User: The target is Phi92_gp183: MRKVNVEVLEKFKNTRDCTIGKVYEAILLEDGDIVPAPYHAFNGQVSKVEGGLAICFIDDVGDAVAFPIINKEDKLKITELN

The starting antibody Fv is: VH: EVQLQQSGPELEKPGASVKISCMASGYTFTKYIMNWVKQSNGKSLEWIGNILPGDGDTRYNQKFKDKATLTVDKSSSTAYMQLKSLTSEDSAVYYCARQSSERSGYSGMGYWGQGTSVTVSS VL: DIVMTQSPATLSVTPGDRVSLSCRASQSILFLLHWYQQKSHESPRLLIKYASQSVIPSRFSGSGSGSDFTLSINSVEPEDVGVYYCQNDNEDPETFGSGTKLEIK

In silico complex, binder last:
């Protein structure tokens, strides 16, 4: 997993509480990565990323969001940090 | 106690419109997303759309965007769904269902109304 | 739209059996999946959210992530008769599976 910046270019369900043009500090998850806290399911459930890339960050209302980016790549601008 | 009380059964003719109400109690109405779900006799559930009563923000399943209109009356804590241009395919049970968590769109539908049967005569 | 495929369509069991119900998404939805129970003549009831979080401590448990999910009942009781639905909550439309009917033989 890698630290990235994500900018929302076009809103969709997972970015309902985001602002177009705002940059969020995010974690980019790769296939096989374990979803980190606080973005995983509660009660110690281990959730692995399967079938591509996923991203997680905190939205404008303070909610932890995590979702696969498949079919949403053109709606996000992701910039890797180092 | 969270309760969602829906309006009673509707029998309508093709081409008519119907407006189903869902009166909410036991929580702060403006802070929770209200969903609407269609269930056709023994078939899988279909999500119609939802509304956040506090600001009136709506999202629709594209299949229903020209069929259903979602509104709220904050003063009576009541959500509404209007179905227009009814056909026999609109005959179903319709549910209102509140999201489990405040403002969260990911928390599942934790509270359901009793359902409203709509029958469109052929 | 994300297609949710449930199997089996009908599951006939004996009280006390441990059973598992399958739900498969047509693409990864991470853990953004919920399970509902609907008994005859009742509204659906949320059982499991986020694939694995039980809404009420019960004989029901959920597992899986990505595209393959399971609802487990560790000891079936007669009151568990009904239809069980999984639901995609990753993207609109929030699609449901066609359901698994649980019945006592």

Where do they meet?

Reply: Light CDR1 covers the target's A66, F67 and P68 strand, while acidic light CDR3 residues pair with target K13 and K72. The heavy chain reaches the target loop spanning K13 to D17. All structures and outcomes here are computed predictions, with no binding measurements behind them. Numbering is sequential along each chain. Antibody residues are marked heavy or light, and unmarked residues are the target's.

User: What's the likely effect of the first trial, light L30T with light E91D?

Reply: Likely a large loss in binding. Light L30 starts among V35, V49, A66, F67 and P68, and light E91 pairs with K72. The variant cannot be placed reliably. Small, polar threonine may suit that hydrophobic patch poorly.

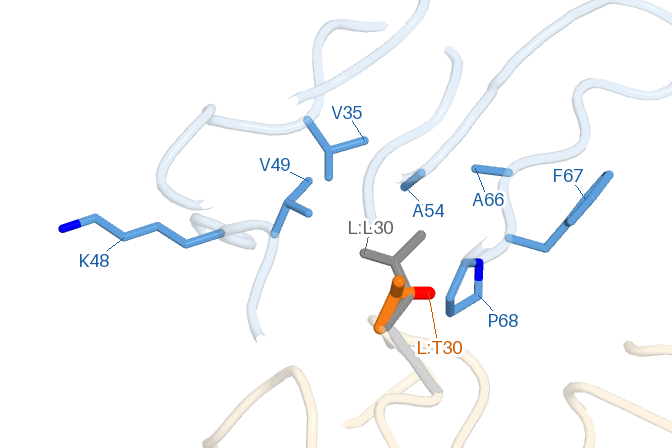
Light L30T overlaid on the earlier pose near target V49, F67 and P68, with the old side chain gray, the new orange and the target blue. In every panel, a dashed line is a polar contact in that particular model; some don't hold up in repeat predictions, and the text doesn't count them.

User: Does heavy D57Q with heavy R103H bind less well than the incumbent, the best design so far?

Reply: No, about as well in the prediction. Heavy D57 and R103 give up salt bridges to R16 and D17 for glancing contacts, so those bridges seem dispensable here. The starting design stays.

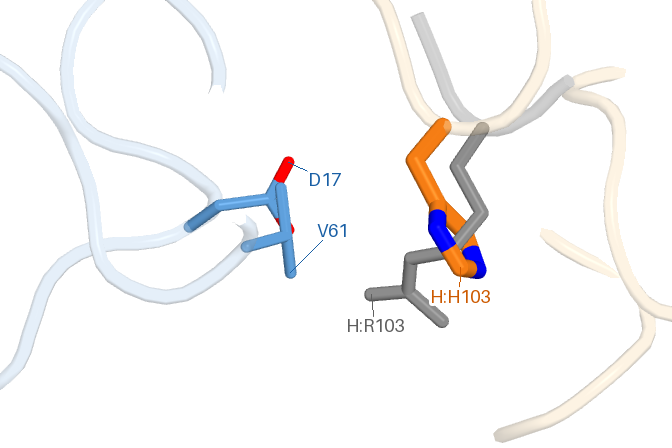
Heavy R103H beside target D17 and V61.

User: Is heavy Y106N with light E91D neutral for binding?

Reply: No, it's predicted to be beneficial, and both replacements carry forward. Heavy N106 lacks the tyrosine's hydrogen bonds to N14 and its packing against V65. Light D91 keeps the K72 bridge, and light Q27 gains contact with I70. These contacts don't readily explain the gain.

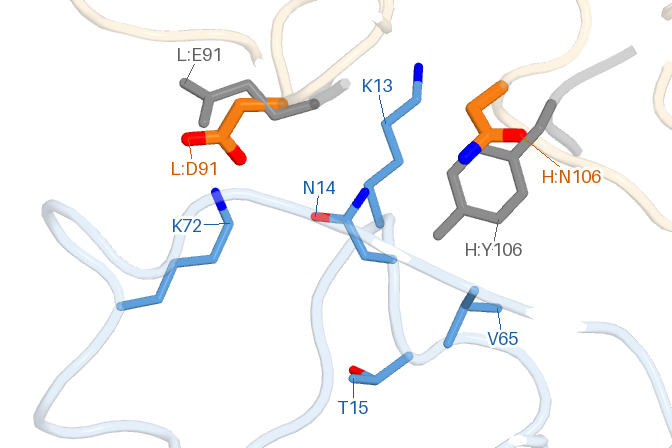
Heavy Y106N and light E91D with target N14, V65 and K72.

User: Is binding lost with light L30I and light D92F?

Reply: Yes, predicted binding declines. Light I30 keeps A54, F67 and P68 but loses V49 and A66, suggesting leucine's shape fits better. Light F92 rests against K13, which the aspartate only grazed, but removes a negative charge near that lysine. Either replacement could be responsible.

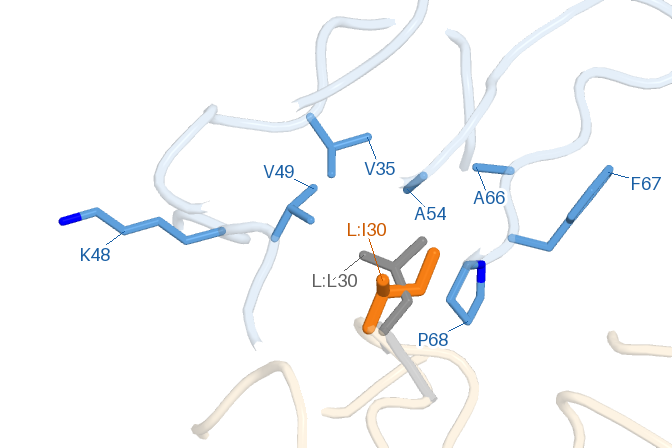
Light L30I among target V49, A54, A66, F67 and P68.

User: Is heavy D57S with heavy G105N a stronger binder than the incumbent?

Reply: No, it's modelled as roughly equivalent, and neither is kept. Heavy S57 loses the R16 bridge, while heavy N105 retains glycine's backbone hydrogen bond to K13 and adds packing and hydrogen bonding there. The effects may cancel, or both may be small.

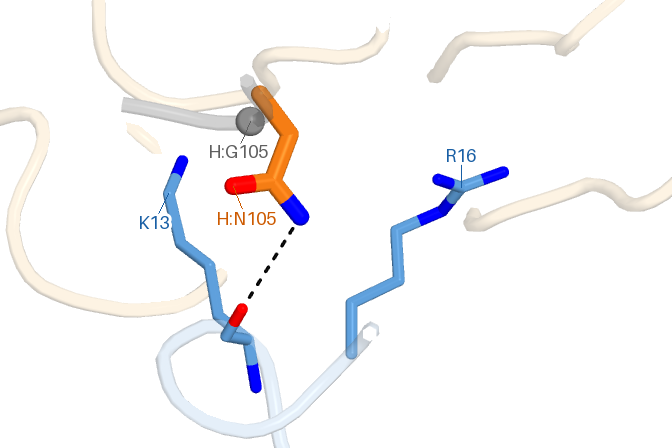
Heavy G105N near target K13 and R16.

User: Does light D89Q with light E94Y reduce the hold on the target?

Reply: Yes, the predicted hold is greatly reduced. Both original residues form salt bridges with K13. The variant has no dependable pose, but stripping two negative charges from around that lysine is a plausible cause.

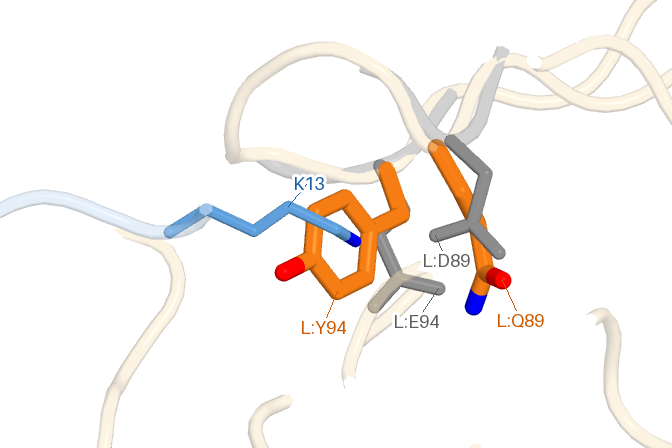
Light D89Q and E94Y overlaid on the earlier pose beside target K13.

User: What's the likely effect of light L32Y with light S52T?

Reply: Likely a large gain in binding, making this the incumbent. Light L32 only brushes N14, A66 and F67, whereas tyrosine hydrogen-bonds to the A66 backbone. Light T52, like the serine, makes little contact. The new bond to the strand probably matters most, though this trial doesn't isolate it. The gain comes despite light D89 losing its K13 bridge.

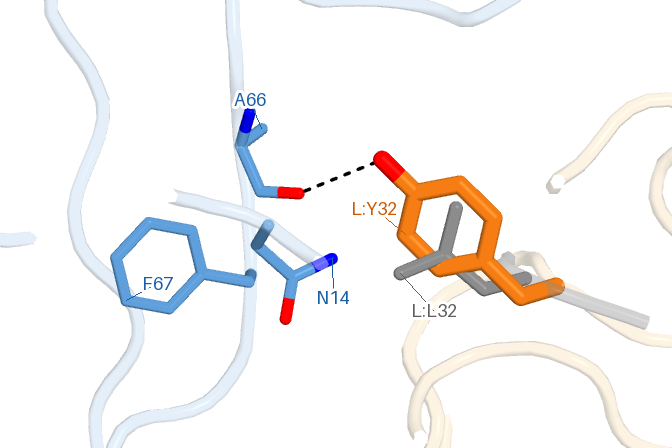
Light L32Y beside target N14, A66 and F67.

User: Does heavy I33W with light F31K bind less well than the incumbent?

Reply: Yes, far less well in the prediction. Heavy W33 lies against R16, which isoleucine now scarcely reaches. Light K31 trades phenylalanine's contacts with H40, A41 and Q45 for F42 and S47, and light Q53 loses F42. Exchanging a ring for a charge may disturb this surface, but the bulky tryptophan could also contribute.

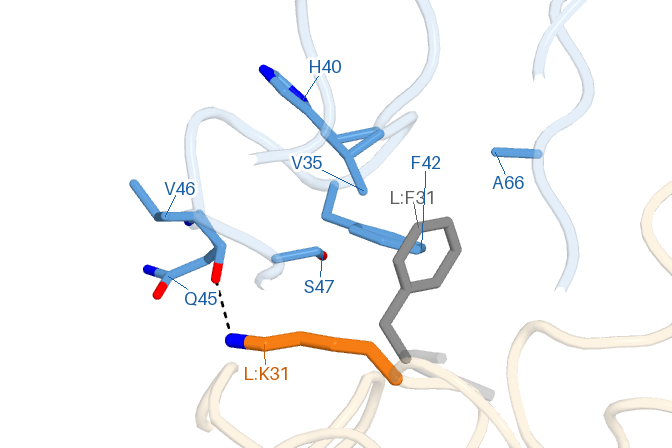
Light F31K among target H40, F42, Q45 and S47.

User: Is light F31Y with light Y32W a neutral change?

Reply: No, it's predicted to be detrimental. Light Y31 gains a hydrogen bond to the Y39 backbone but loses Q45. Light W32 still bonds to the A66 backbone, while light N90 loses its packing against P68. The larger rings may fit less comfortably despite their hydrogen bonds.

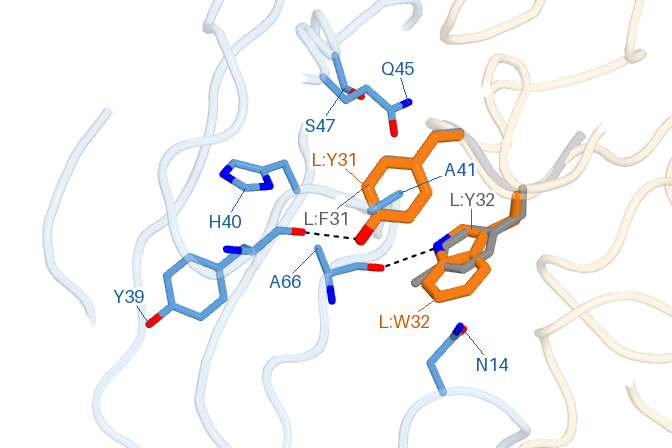
Light F31Y and Y32W with target Y39, H40, Q45 and A66.

User: Is binding lost with heavy N106L and light D91E?

Reply: No, it's expected to be preserved, and the incumbent stays. Heavy L106 turns a marginal K13 contact into packing. Light E91 loses aspartate's hydrogen bond to the K13 backbone but keeps the K72 bridge, so either acid seems workable.

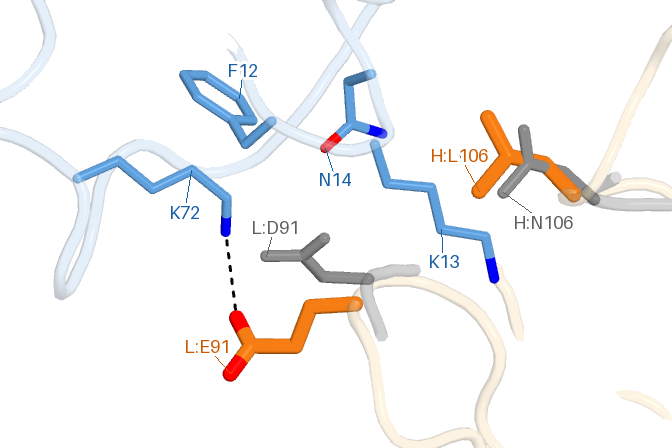
Light D91E and heavy N106L near target K13, N14 and K72.

User: Is heavy D57E with light Q53Y a stronger binder than the incumbent?

Reply: Yes, it's predicted to be stronger, and both carry forward. Heavy E57 just reaches R16, where aspartate now has no steady contact. Light Y53 lies against F42 as glutamine does, and light S28 gains packing with G51. An aromatic partner may suit F42 better, though the credit can't be divided.

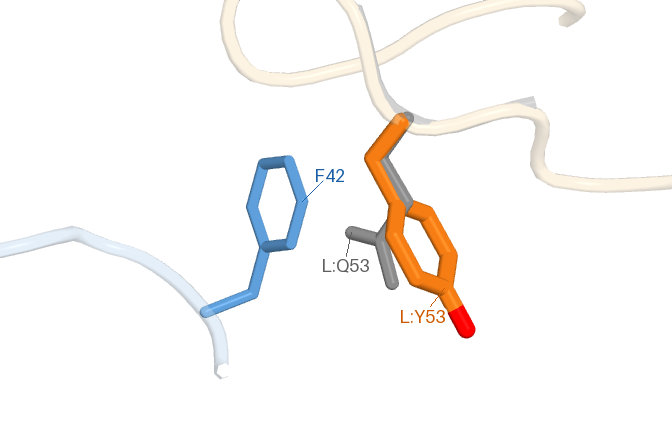
Light Q53Y beside target F42.

User: Does light L30K with light Y32N reduce the hold?

Reply: Yes, the modelled hold falls sharply. The replacements remove the leucine covering V49, A66, F67 and P68, and the tyrosine bonded to A66. No reliable pose emerges, but burying lysine is generally costly, and asparagine may be too short to reach the strand.

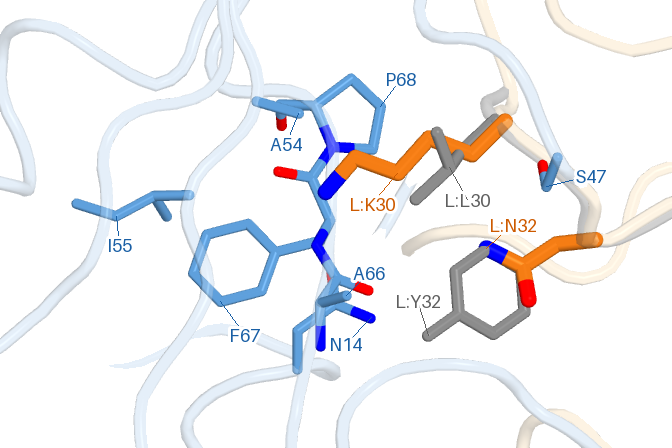
Light L30K and Y32N overlaid on the earlier pose near target A66, F67 and P68.

User: What's the likely effect of heavy R103L with light Y32L?

Reply: Likely a large loss in binding. Heavy R103 bridges to D17 and makes a backbone hydrogen bond to the like-charged R16, while leucine there only grazes D63. Light L32 loses the A66 hydrogen bond. Since heavy R103H was tolerated earlier, losing the tyrosine is the likelier cause.

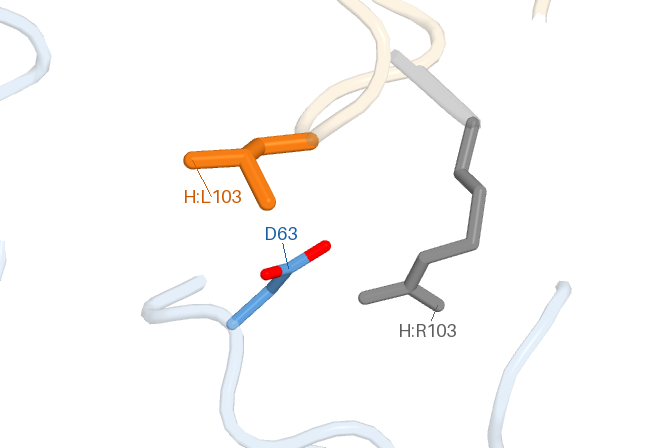
Heavy R103L near target D63, with the old binder overlaid on the new pose.

User: Does heavy R103D with light Y32M bind less well than the incumbent?

Reply: Yes, far less well, as modelled. Heavy D103 leaves R16 and D17 and merely skims F42, and heavy G105 loses its bond to K13. Light M32 cannot donate tyrosine's hydrogen bond to A66. Repulsion between the new aspartate and D17 may compound that loss.

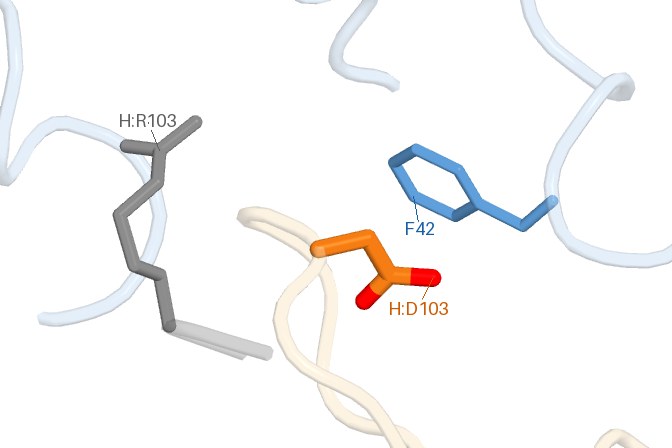
Heavy R103D near target F42, with the old binder overlaid on the new pose.

User: Is light Y32N with light D92E neutral?

Reply: No, it's predicted to be strongly detrimental. Light N32 loses the bond to A66, suggesting that polarity without reach is insufficient. Light E92 touches K13 but lacks aspartate's salt bridge, which may also matter.

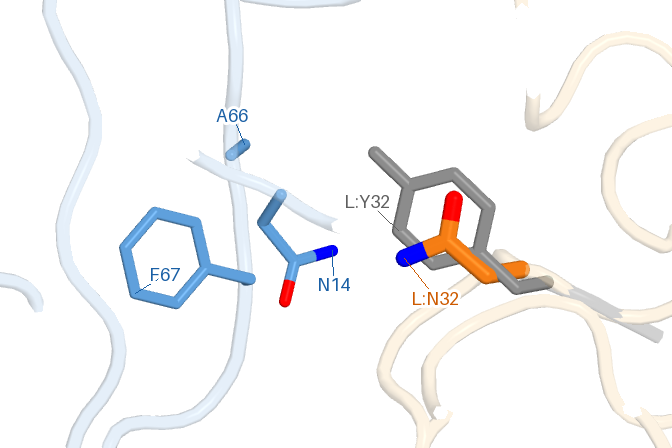
Light Y32N beside target N14, A66 and F67.

User: Is binding lost with light S28D and light Y53L?

Reply: Yes, predicted binding declines steeply. Light S28 hydrogen-bonds to the E50 backbone and sits against G51, whereas aspartate contacts P68 instead, perhaps repelled by E50. Light L53 still meets F42, but without an aromatic ring. Either change could contribute.

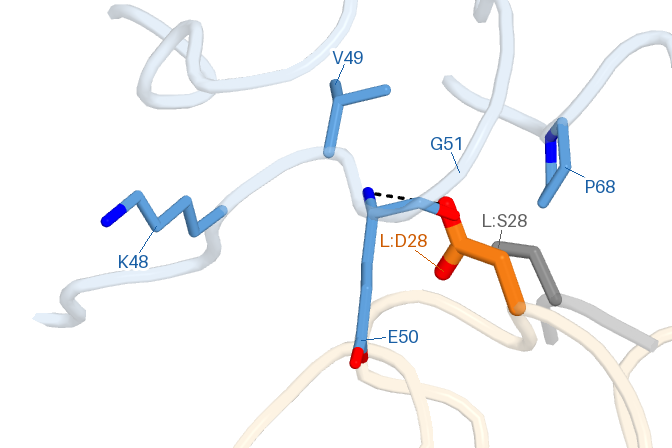
Light S28D with target E50, G51 and P68.

User: Which design is best overall?

Reply: The one carrying heavy D57E and Y106N with light L32Y, S52T, Q53Y and E91D. It is predicted to bind far better than the start, with a confidently modelled interface.

Its sequence is: VH: EVQLQQSGPELEKPGASVKISCMASGYTFTKYIMNWVKQSNGKSLEWIGNILPGDGETRYNQKFKDKATLTVDKSSSTAYMQLKSLTSEDSAVYYCARQSSERSGNSGMGYWGQGTSVTVSS VL: DIVMTQSPATLSVTPGDRVSLSCRASQSILFYLHWYQQKSHESPRLLIKYATYSVIPSRFSGSGSGSDFTLSINSVEPEDVGVYYCQNDNDDPETFGSGTKLEIK

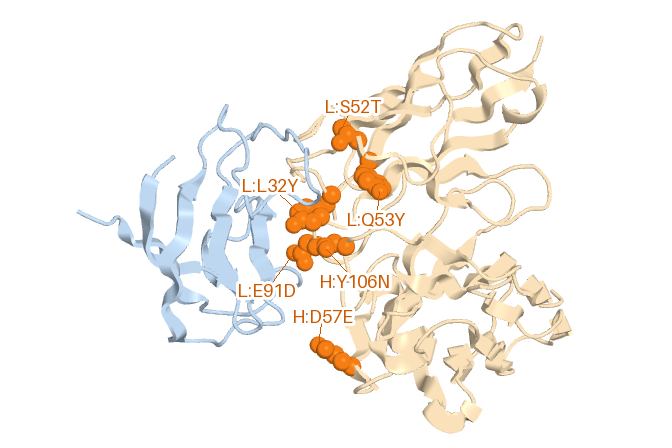
The final complex, with the target pale blue, the binder pale orange and side chains that differ from the start as orange spheres.

User: What does this target want from a binder?

Reply: The predictions favor an interface led by the light chain, although paired replacements leave individual preferences as inferences. At its center, light L30 fills the hydrophobic patch around F67, light F31 covers A41 and Q45, and light Y32 reaches the A66 backbone with a hydrogen bond. On the flanks, they favor small, neutral light S28 beside E50 and aromatic light Y53 against F42. Acids at light 89, 92 and 94 suit K13, and either acid at light 91 suits K72. Heavy 57, 105 and 106 appear more tolerant.

The predictions disfavor variants with polar or beta-branched residues at light 30, a charge at light 28 or 31, or fewer acids around K13. Leucine or aspartate at heavy 103 is suspect, though each appears only alongside the loss of light Y32. Every variant that replaces that tyrosine is predicted to bind less well.